# A nanobody against a Deinococcus PadR family regulator

The surface this nanobody covers on its target, a PadR family transcriptional regulator from Deinococcus, combines a helix face, neighbouring strands and exposed loops. All structures and outcomes here are computed, and none has been checked by experiment.

Target sequence: MTNRKVTRNALQVLIVMARHPEKHQYALELSRDAEVNVGTIYAVLARLEQQGLVSSTVEGIDPIAEGRPARRYYLLTAEGLAAAREEIRKTQRLMTLGGRINA

Starting nanobody: DVQLQASGGGSVQAGGSLRLSCVASQNVSRFHSLGWYRQVPGSQRERVALIIGPYLEYAGSVEGRFTISRDNAKNSIYLQMNNLKPEDSAVYYCRAVSEYDYWGQGTQVTVSS

Predicted complex (target, then binder):
Amino acid sequence: MTNRKVTRNALQVLIVMARHPEKHQYALELSRDAEVNVGTIYAVLARLEQQGLVSSTVEGIDPIAEGRPARRYYLLTAEGLAAAREEIRKTQRLMTLGGRINA
Amino acid sequence: DVQLQASGGGSVQAGGSLRLSCVASQNVSRFHSLGWYRQVPGSQRERVALIIGPYLEYAGSVEGRFTISRDNAKNSIYLQMNNLKPEDSAVYYCRAVSEYDYWGQGTQVTVSS
């Protein structure tokens, strides 16, 4: 058994990120798109980063030219993409079996 | 500060093949992701193929016919396009993503029936 246990919130974030794994994602956008509370999203992202499933970087923008502050963005790592795909496949397999959920 | 130069487009008949190339001004191994996109006039760009680390992804419409690859020594990525169909006609753009989004200038592919 790996230490890659994924909570429901983490799974929701991974699935949303895997739709466009090359897209720079921001915490508040992920909170909305993945339906994870704003009060929880940062802890979820920090844990995913600790697990090596996402990485984060502060933007290299000129805040004056862009008219906004630099923000932290997130990307799936290669390992994170593999994990997201595996969870999607597991969910699709369960739906094929008529929706029965294994505990 | 990164430039991508796309080439290899052209006209072919349906069933034919083309190989697109994209040369980067920096080592392609430094990017989070590398990919090919295509666009027909009046439509949004659509993702065709993507490399993230060792993983490859393809649009369903091209899977089995197109192959994305890279050559780190030549700072290049490629799209081998086999069994081309008229619906593959588009401008093809290479893309590299790191802290910034970098795009090539595009190369036209035209497939006649």
């Amino acid at each position: 058994m790996t230490n890659r246990k994924v909570t429901r919130n983490a799974l929701q974030v991974l699935i949303v990120m895997a739709r466009h794994p090359e897209k720079h994602q921001y915490a508040l956008e992920l909170s909305r798109d993945a339906e994870v509370n704003v009060g929880t999203i940062y802890a979820v992202l920090a844990r995913l980063e600790q697990q090596g499933l996402v990485s984060s970087t502060v933007e290299g923008i000129d805040p004056i030219a862009e008219g906004r502050p630099a923000r932290r963005y997130y990307l799936l790592t290669a390992e994170g993409l593999a994990a997201a795909r595996e969870e999607i496949r597991k969910t699709q397999r369960l739906m094929t079996l008529g929706g029965r959920i294994n505990a | 500060d990164v430039q991508l130069q796309a080439s290899g487009g052209g006209s072919v008949q349906a069933g034919g093949s083309l190989r697109l190339s994209c040369v980067a001004s920096q080592n392609v191994s430094r990017f989070h992701s590398l990919g090919w996109y295509r666009q027909v006039p009046g439509s949004q760009r659509e993702r065709v193929a993507l490399i993230i680390g060792p993983y490859l992804e393809y649009a369903g419409s091209v899977e089995g016919r197109f192959t994305i690859s890279r050559d780190n020594a030549k700072n290049s990525i490629y799209l081998q396009m086999n069994n081309l169909k008229p619906e593959d006609s588009a401008v093809y753009y290479c893309r590299a993503v790191s802290e910034y989004d970098y795009w090539g200038q595009g190369t036209q592919v035209t497939v006649s029936s």

Numbering runs sequentially along each chain, without an antibody scheme. Mutations always belong to the binder. Each variant is compared with the reference, the best design so far, which at first is the starting nanobody.

## 1. Positions 30 and 99

Q: What do R30N in CDR1 and E99R in CDR3 do?

A: The pair is predicted to be beneficial and becomes the reference. Neither residue at position 30 makes steady contact. Glu99 grazes the target's His24 and Tyr73, while the longer arginine also brushes Val58, Glu59 and Gly60. Positive charge may suit the vicinity of Glu59, though no salt bridge appears.

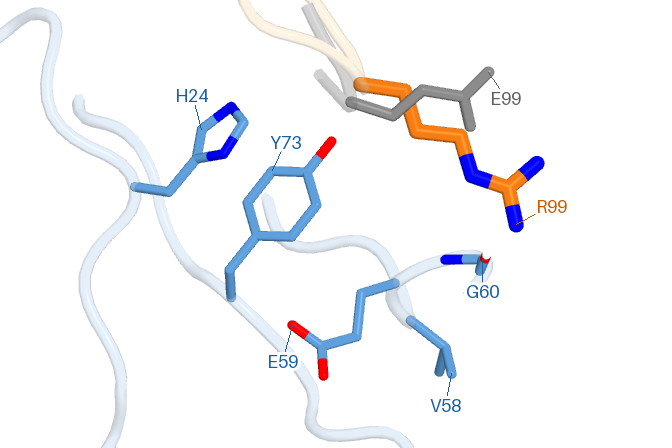
E99R beside target His24, Val58, Glu59, Gly60 and Tyr73, with the old side chain gray, the new one orange and target residues blue. These views use one predicted model apiece and draw its polar contacts as dashes; a bond that most other predictions lack is treated as absent in the text.

## 2. Positions 50 and 56

Q: How do L50A and L56I, both in CDR2, fare?

A: They bring a large predicted loss, with no reliable placement on the target. Leu50 rests against the target's Pro21 and Glu22, whereas Leu56 only skims Arg85. Alanine's lone methyl group plausibly leaves a gap.

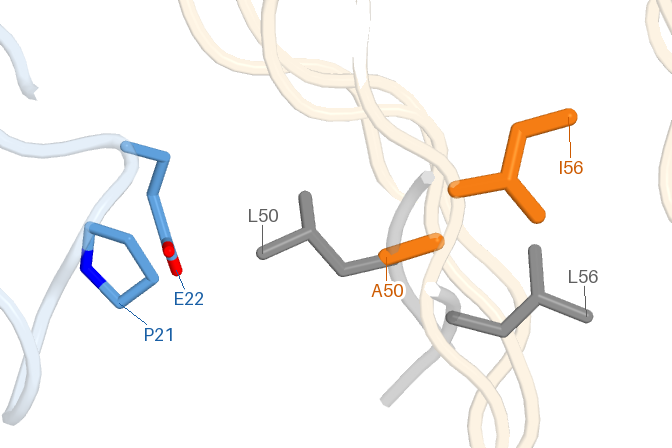
L50A and L56I with target Pro21 and Glu22.

## 3. Positions 32 and 55

Q: What follows from H32S in CDR1 with Y55T in CDR2?

A: The variant ranks far lower, and its pose is uncertain. In the reference, His32 lies against the target's Leu75 and hydrogen-bonds to the Leu76 backbone, while Tyr55 covers helix residues Ala78 and Ala82. Losing either ring could be responsible.

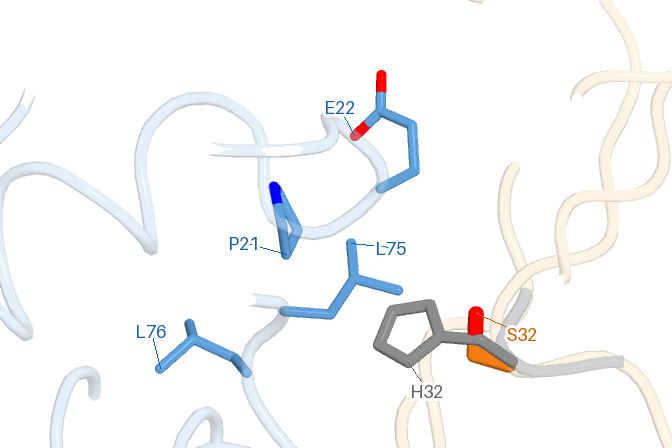
H32S, overlaid on the reference pose, near target Pro21, Glu22, Leu75 and Leu76.

## 4. Positions 50 and 100

Q: What about L50V with Y100H in CDR3?

A: This is predicted to be strongly deleterious, leaving no dependable pose. Tyr100 only grazes the target's His24 and Gly60, so suspicion falls on valine, which may not reach Pro21 and Glu22 as leucine does.

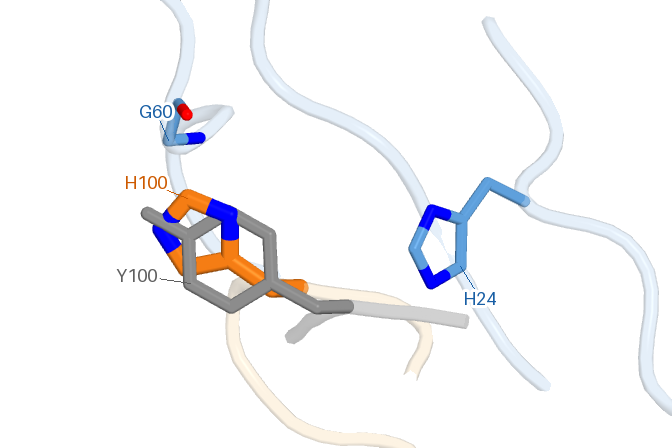
Y100H beside target His24 and Gly60.

## 5. Positions 32 and 56

Q: How does H32D with L56F compare?

A: It ranks far lower and cannot be placed confidently. Aspartate would set a negative charge by the target's nonpolar Leu75 and, unlike histidine, cannot normally donate a side-chain hydrogen bond. The bulkier Phe56 may also contribute.

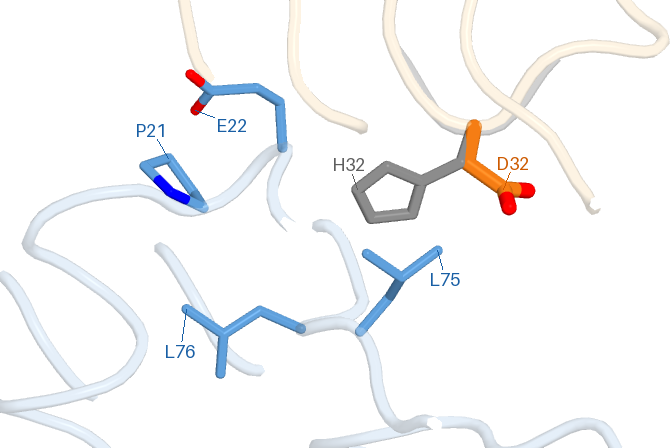
H32D, overlaid on the reference pose, near target Pro21, Glu22, Leu75 and Leu76.

## 6. Positions 52 and 99

Q: What happens with I52Y in CDR2 and R99L?

A: A large loss is predicted, without a trustworthy pose. Ile52 nestles among the target's Pro21, Ala78 and Leu81, where tyrosine might demand rearrangement. Leu99 meanwhile gives up arginine's charge and reach near the target's Glu59.

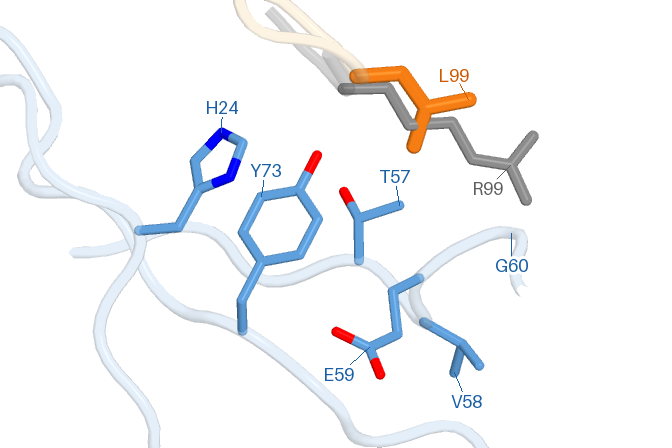
R99L, overlaid on the reference pose, near target His24, Thr57, Val58, Glu59, Gly60 and Tyr73.

## 7. Positions 50 and 53

Q: What is the effect of L50M and G53P in CDR2?

A: The variant ranks far lower, with its binding mode unresolved. Flexible methionine may fit the target's Pro21 and Glu22 less well than leucine. Alternatively, proline may distort the loop where Gly53 skims the target's Ala78.

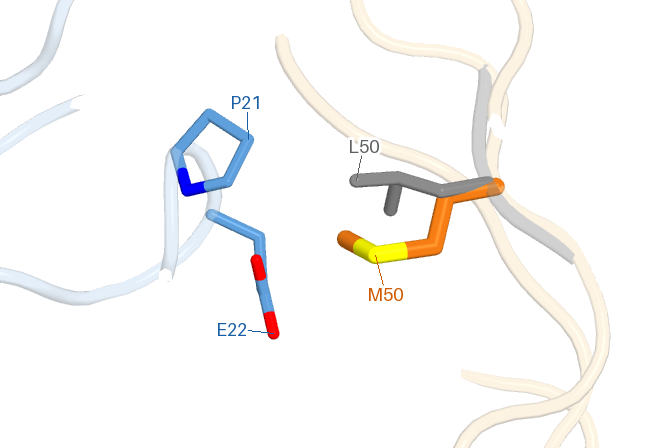
L50M, overlaid on the reference pose, near target Pro21 and Glu22.

## 8. Positions 52 and 98

Q: Where does I52V with S98Y in CDR3 rank?

A: It ranks lower. Val52, one carbon shorter, keeps the target's Pro21 and Leu81 but loses packing against Ala78, a possible cause. Tyr98 retains serine's hydrogen bonds to the target's His24 and Tyr73, since these use the binder's backbone.

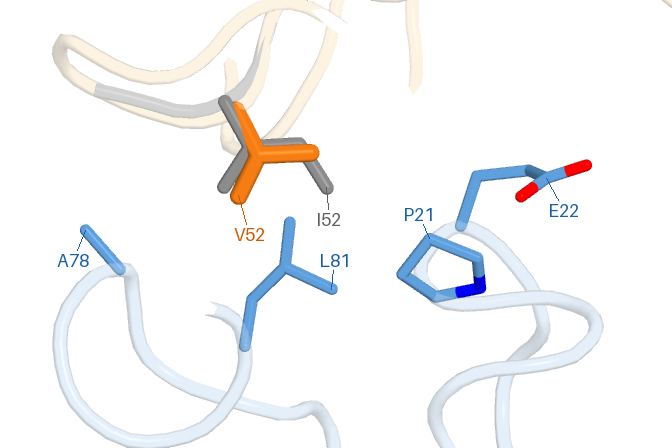
I52V among target Pro21, Glu22, Ala78 and Leu81.

## 9. Positions 50, 52 and 95

Q: What do L50G, I52V and R95K do together?

A: They are predicted to be strongly deleterious, and no convincing pose emerges. Two side chains covering the target's Pro21 shrink or vanish. In CDR3, lysine keeps the charge of Arg95 but may not reproduce its salt bridge with the target's Glu22.

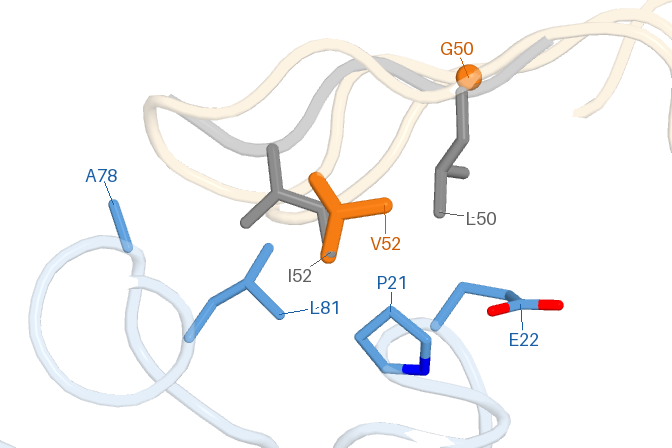
I52V and L50G, overlaid on the reference pose, near target Pro21, Glu22, Ala78 and Leu81.

## 10. Positions 50 and 55

Q: How does L50I fare alongside Y55T?

A: The result is a large predicted loss and an uncertain pose. Isoleucine branches nearer the backbone than leucine, which could alter the fit against the target's Pro21. Threonine probably cannot span the target's Ala78 and Ala82 as tyrosine does.

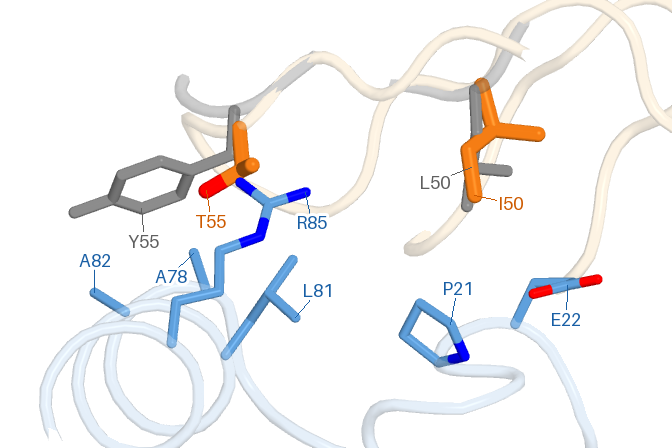
Y55T and L50I, overlaid on the reference pose, near target Pro21, Glu22, Ala78, Leu81, Ala82 and Arg85.

## 11. Positions 33, 50 and 100

Q: What comes of S33F in CDR1, L50F and Y100F?

A: They yield a predicted gain and form the new reference. Phe33 keeps serine's contact with the target's Glu22 and adds Pro21. Phe50 trades Glu22 for Leu81 while holding Pro21, and Phe100 remains peripheral. Binder Arg95 gains packing against Glu22.

Broader nonpolar coverage may outweigh the losses: binder Tyr37's hydrogen bond to Glu22, Val97's packing against His24 and Ser98's backbone bond to Tyr73. No single mutation can be credited.

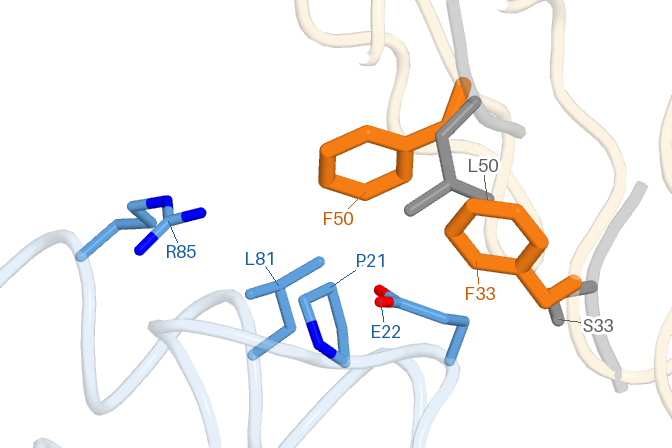
L50F and S33F with target Pro21, Glu22, Leu81 and Arg85.

## 12. Positions 32, 33 and 95

Q: How do H32F, F33L and R95T compare?

A: They rank far lower, with no credible pose. Phenylalanine lacks histidine's means of bonding to the target's Leu76, leucine offers Pro21 less surface, and threonine cannot form a salt bridge with Glu22. Any of these could matter.

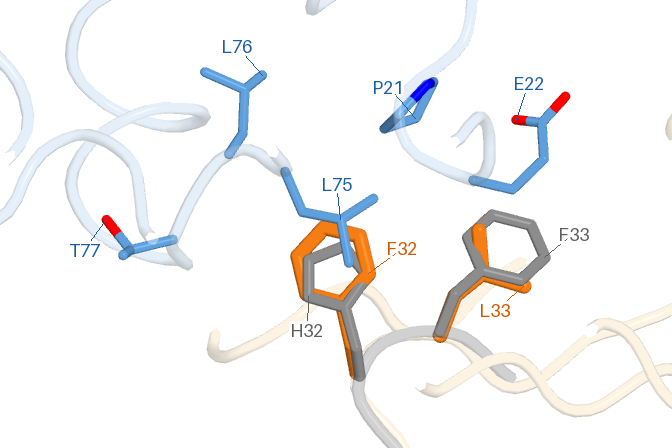
H32F and F33L, overlaid on the reference pose, near target Pro21, Glu22, Leu75, Leu76 and Thr77.

## 13. Positions 52 and 98

Q: What does I52Y do when paired with S98N?

A: The pair is predicted to be deleterious. Tyr52 keeps the target's Pro21 and Ala78, adds Leu76 and Leu81, and hydrogen-bonds to the Leu76 backbone. However, binder His32 loses its own bond there and Phe50 loses Leu81, suggesting that tyrosine displaces its neighbours. Asn98 preserves the backbone bond to the target's His24.

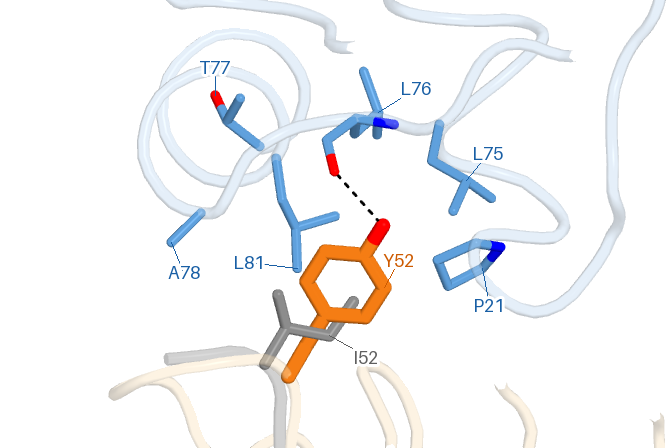
I52Y among target Pro21, Leu75, Leu76, Thr77, Ala78 and Leu81.

## 14. Positions 52 and 97

Q: What about I52L with V97T in CDR3?

A: This variant ranks lower. Leu52 adds the target's Leu81 to Pro21 and Ala78, and polar Thr97 grazes Glu22 and His24 just as valine does. The contacts do not explain the result.

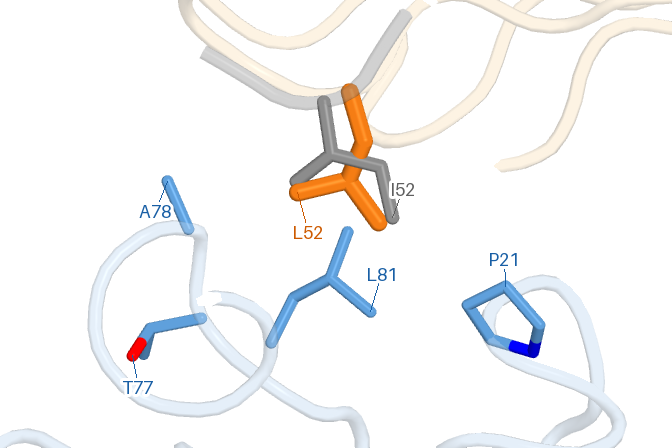
I52L among target Pro21, Thr77, Ala78 and Leu81.

## 15. Positions 97 and 99

Q: How does V97T fare with R99L?

A: A loss is predicted. Thr97 keeps valine's light contacts. Leu99 swaps arginine's glancing contacts for a backbone hydrogen bond to the target's His24, while binder Glu57 stops packing against Arg85. Both Thr97 variants rank lower, hinting that this position prefers a nonpolar residue.

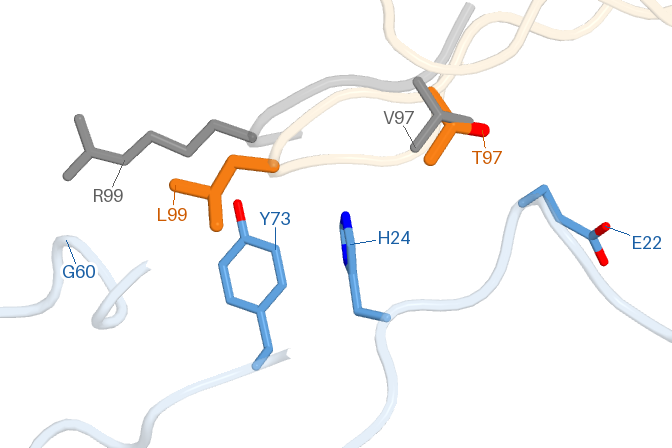
R99L and V97T with target Glu22, His24, Gly60 and Tyr73.

## 16. Positions 33 and 52

Q: What follows from F33S and I52A?

A: They are predicted to be strongly deleterious, and the binder's placement becomes unreliable. Phe33 covers the target's Pro21 and Glu22, and Ile52 covers Pro21 and Ala78. Shrinking both probably leaves this patch underfilled.

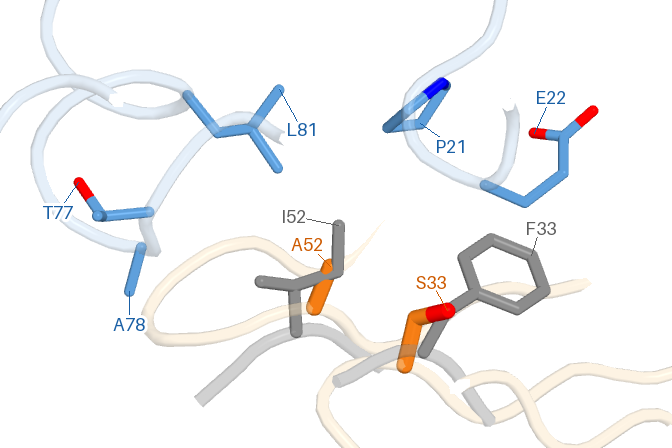
I52A and F33S, overlaid on the reference pose, near target Pro21, Glu22, Thr77, Ala78 and Leu81.

## 17. Positions 32 and 95

Q: What is the effect of H32I with R95E?

A: The variant ranks far lower and lacks a dependable pose. Isoleucine's side chain cannot hydrogen-bond to the target's Leu76, and glutamate would likely repel the target's Glu22, which arginine attracts.

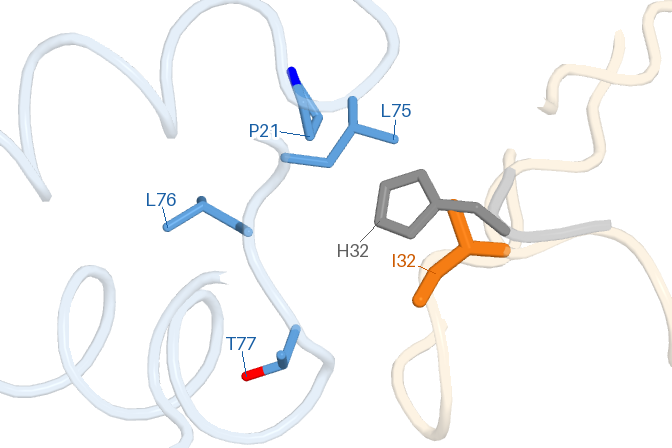
H32I, overlaid on the reference pose, near target Pro21, Leu75, Leu76 and Thr77.

## 18. Positions 54 and 97

Q: How do P54D in CDR2 and V97L fare?

A: They are predicted to be beneficial and become the reference. Asp54, like proline, only skims the target's Ala78. Leu97 still grazes Glu22 and His24 and now reaches the nonpolar Leu75. Yet binder Phe33 stops packing against Pro21, and Ile52 against both Pro21 and Ala78, so the contacts hardly explain the gain.

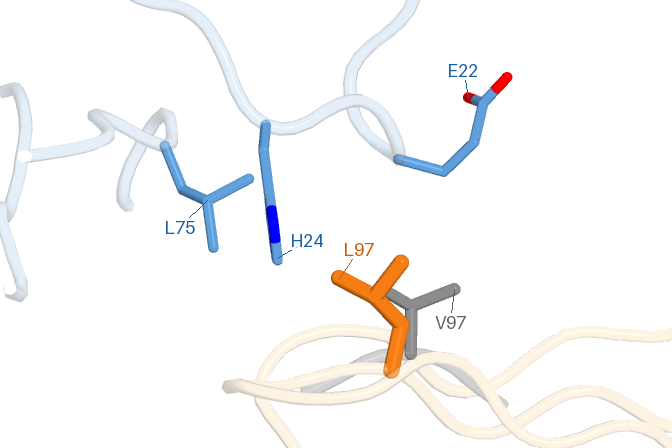
V97L beside target Glu22, His24 and Leu75.

## 19. Positions 33, 54 and 55

Q: What do F33S, D54P and Y55F do?

A: They bring a large predicted loss. Ser33 still meets the target's Glu22, Pro54 skims Ala78, and Phe55 keeps tyrosine's contacts with Ala78, Leu81 and Ala82. But the pose shifts: binder Phe50 loses Leu81, and Arg47 leaves both Pro21 and the like-charged Arg85. Removing the Phe33 ring may unsettle the fit, though no mutation is isolated.

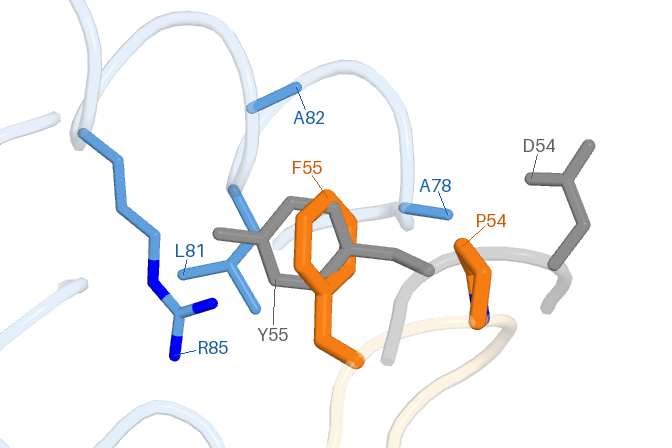
Y55F and D54P with target Ala78, Leu81, Ala82 and Arg85.

## The best design

Variant 18 is the best overall, carrying R30N, S33F, L50F, P54D, V97L, E99R and Y100F. It ranks far higher than the start, and its interface is predicted with moderate confidence.

Final nanobody: DVQLQASGGGSVQAGGSLRLSCVASQNVSNFHFLGWYRQVPGSQRERVAFIIGDYLEYAGSVEGRFTISRDNAKNSIYLQMNNLKPEDSAVYYCRALSRFDYWGQGTQVTVSS

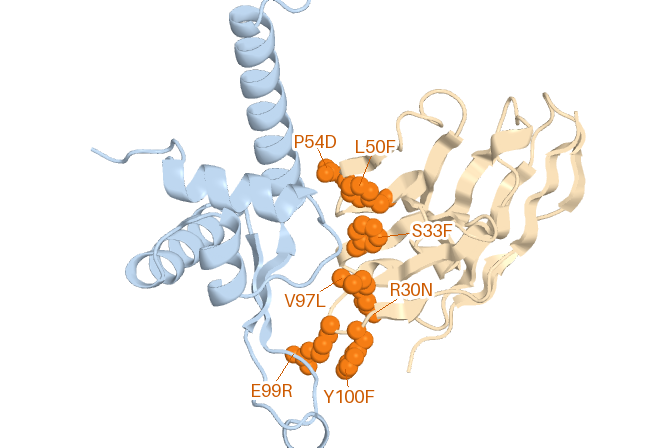
The final complex, with the target pale blue, the binder pale orange and side chains that differ from the start as orange spheres.

## What this target wants

The predictions favor aromatic side chains over the target's Pro21, Glu22 and helix face: binder Phe33 against Glu22, Phe50 across Pro21 and Leu81, and Tyr55 over Ala78, Leu81 and Ala82. Binder His32 supplies both packing against Leu75 and a hydrogen bond to the Leu76 backbone.

They also favor complementary charges. Binder Arg47 forms a salt bridge with Glu22, despite lying near Arg85, while Arg95 packs against Glu22 and Glu57 pairs with Arg85. In CDR3, the backbones of Ser98 and Arg99 bond to the target's Tyr73, Ser98 also bonds to His24, and Arg99 and Phe100 rest on Gly60.

The predictions argue against shrinking positions 33, 50 or 55, placing threonine at 97, or replacing His32, Arg95 or Ile52, although Ile52 no longer packs in the final model. Since every variant combines mutations, each of these preferences remains an inference.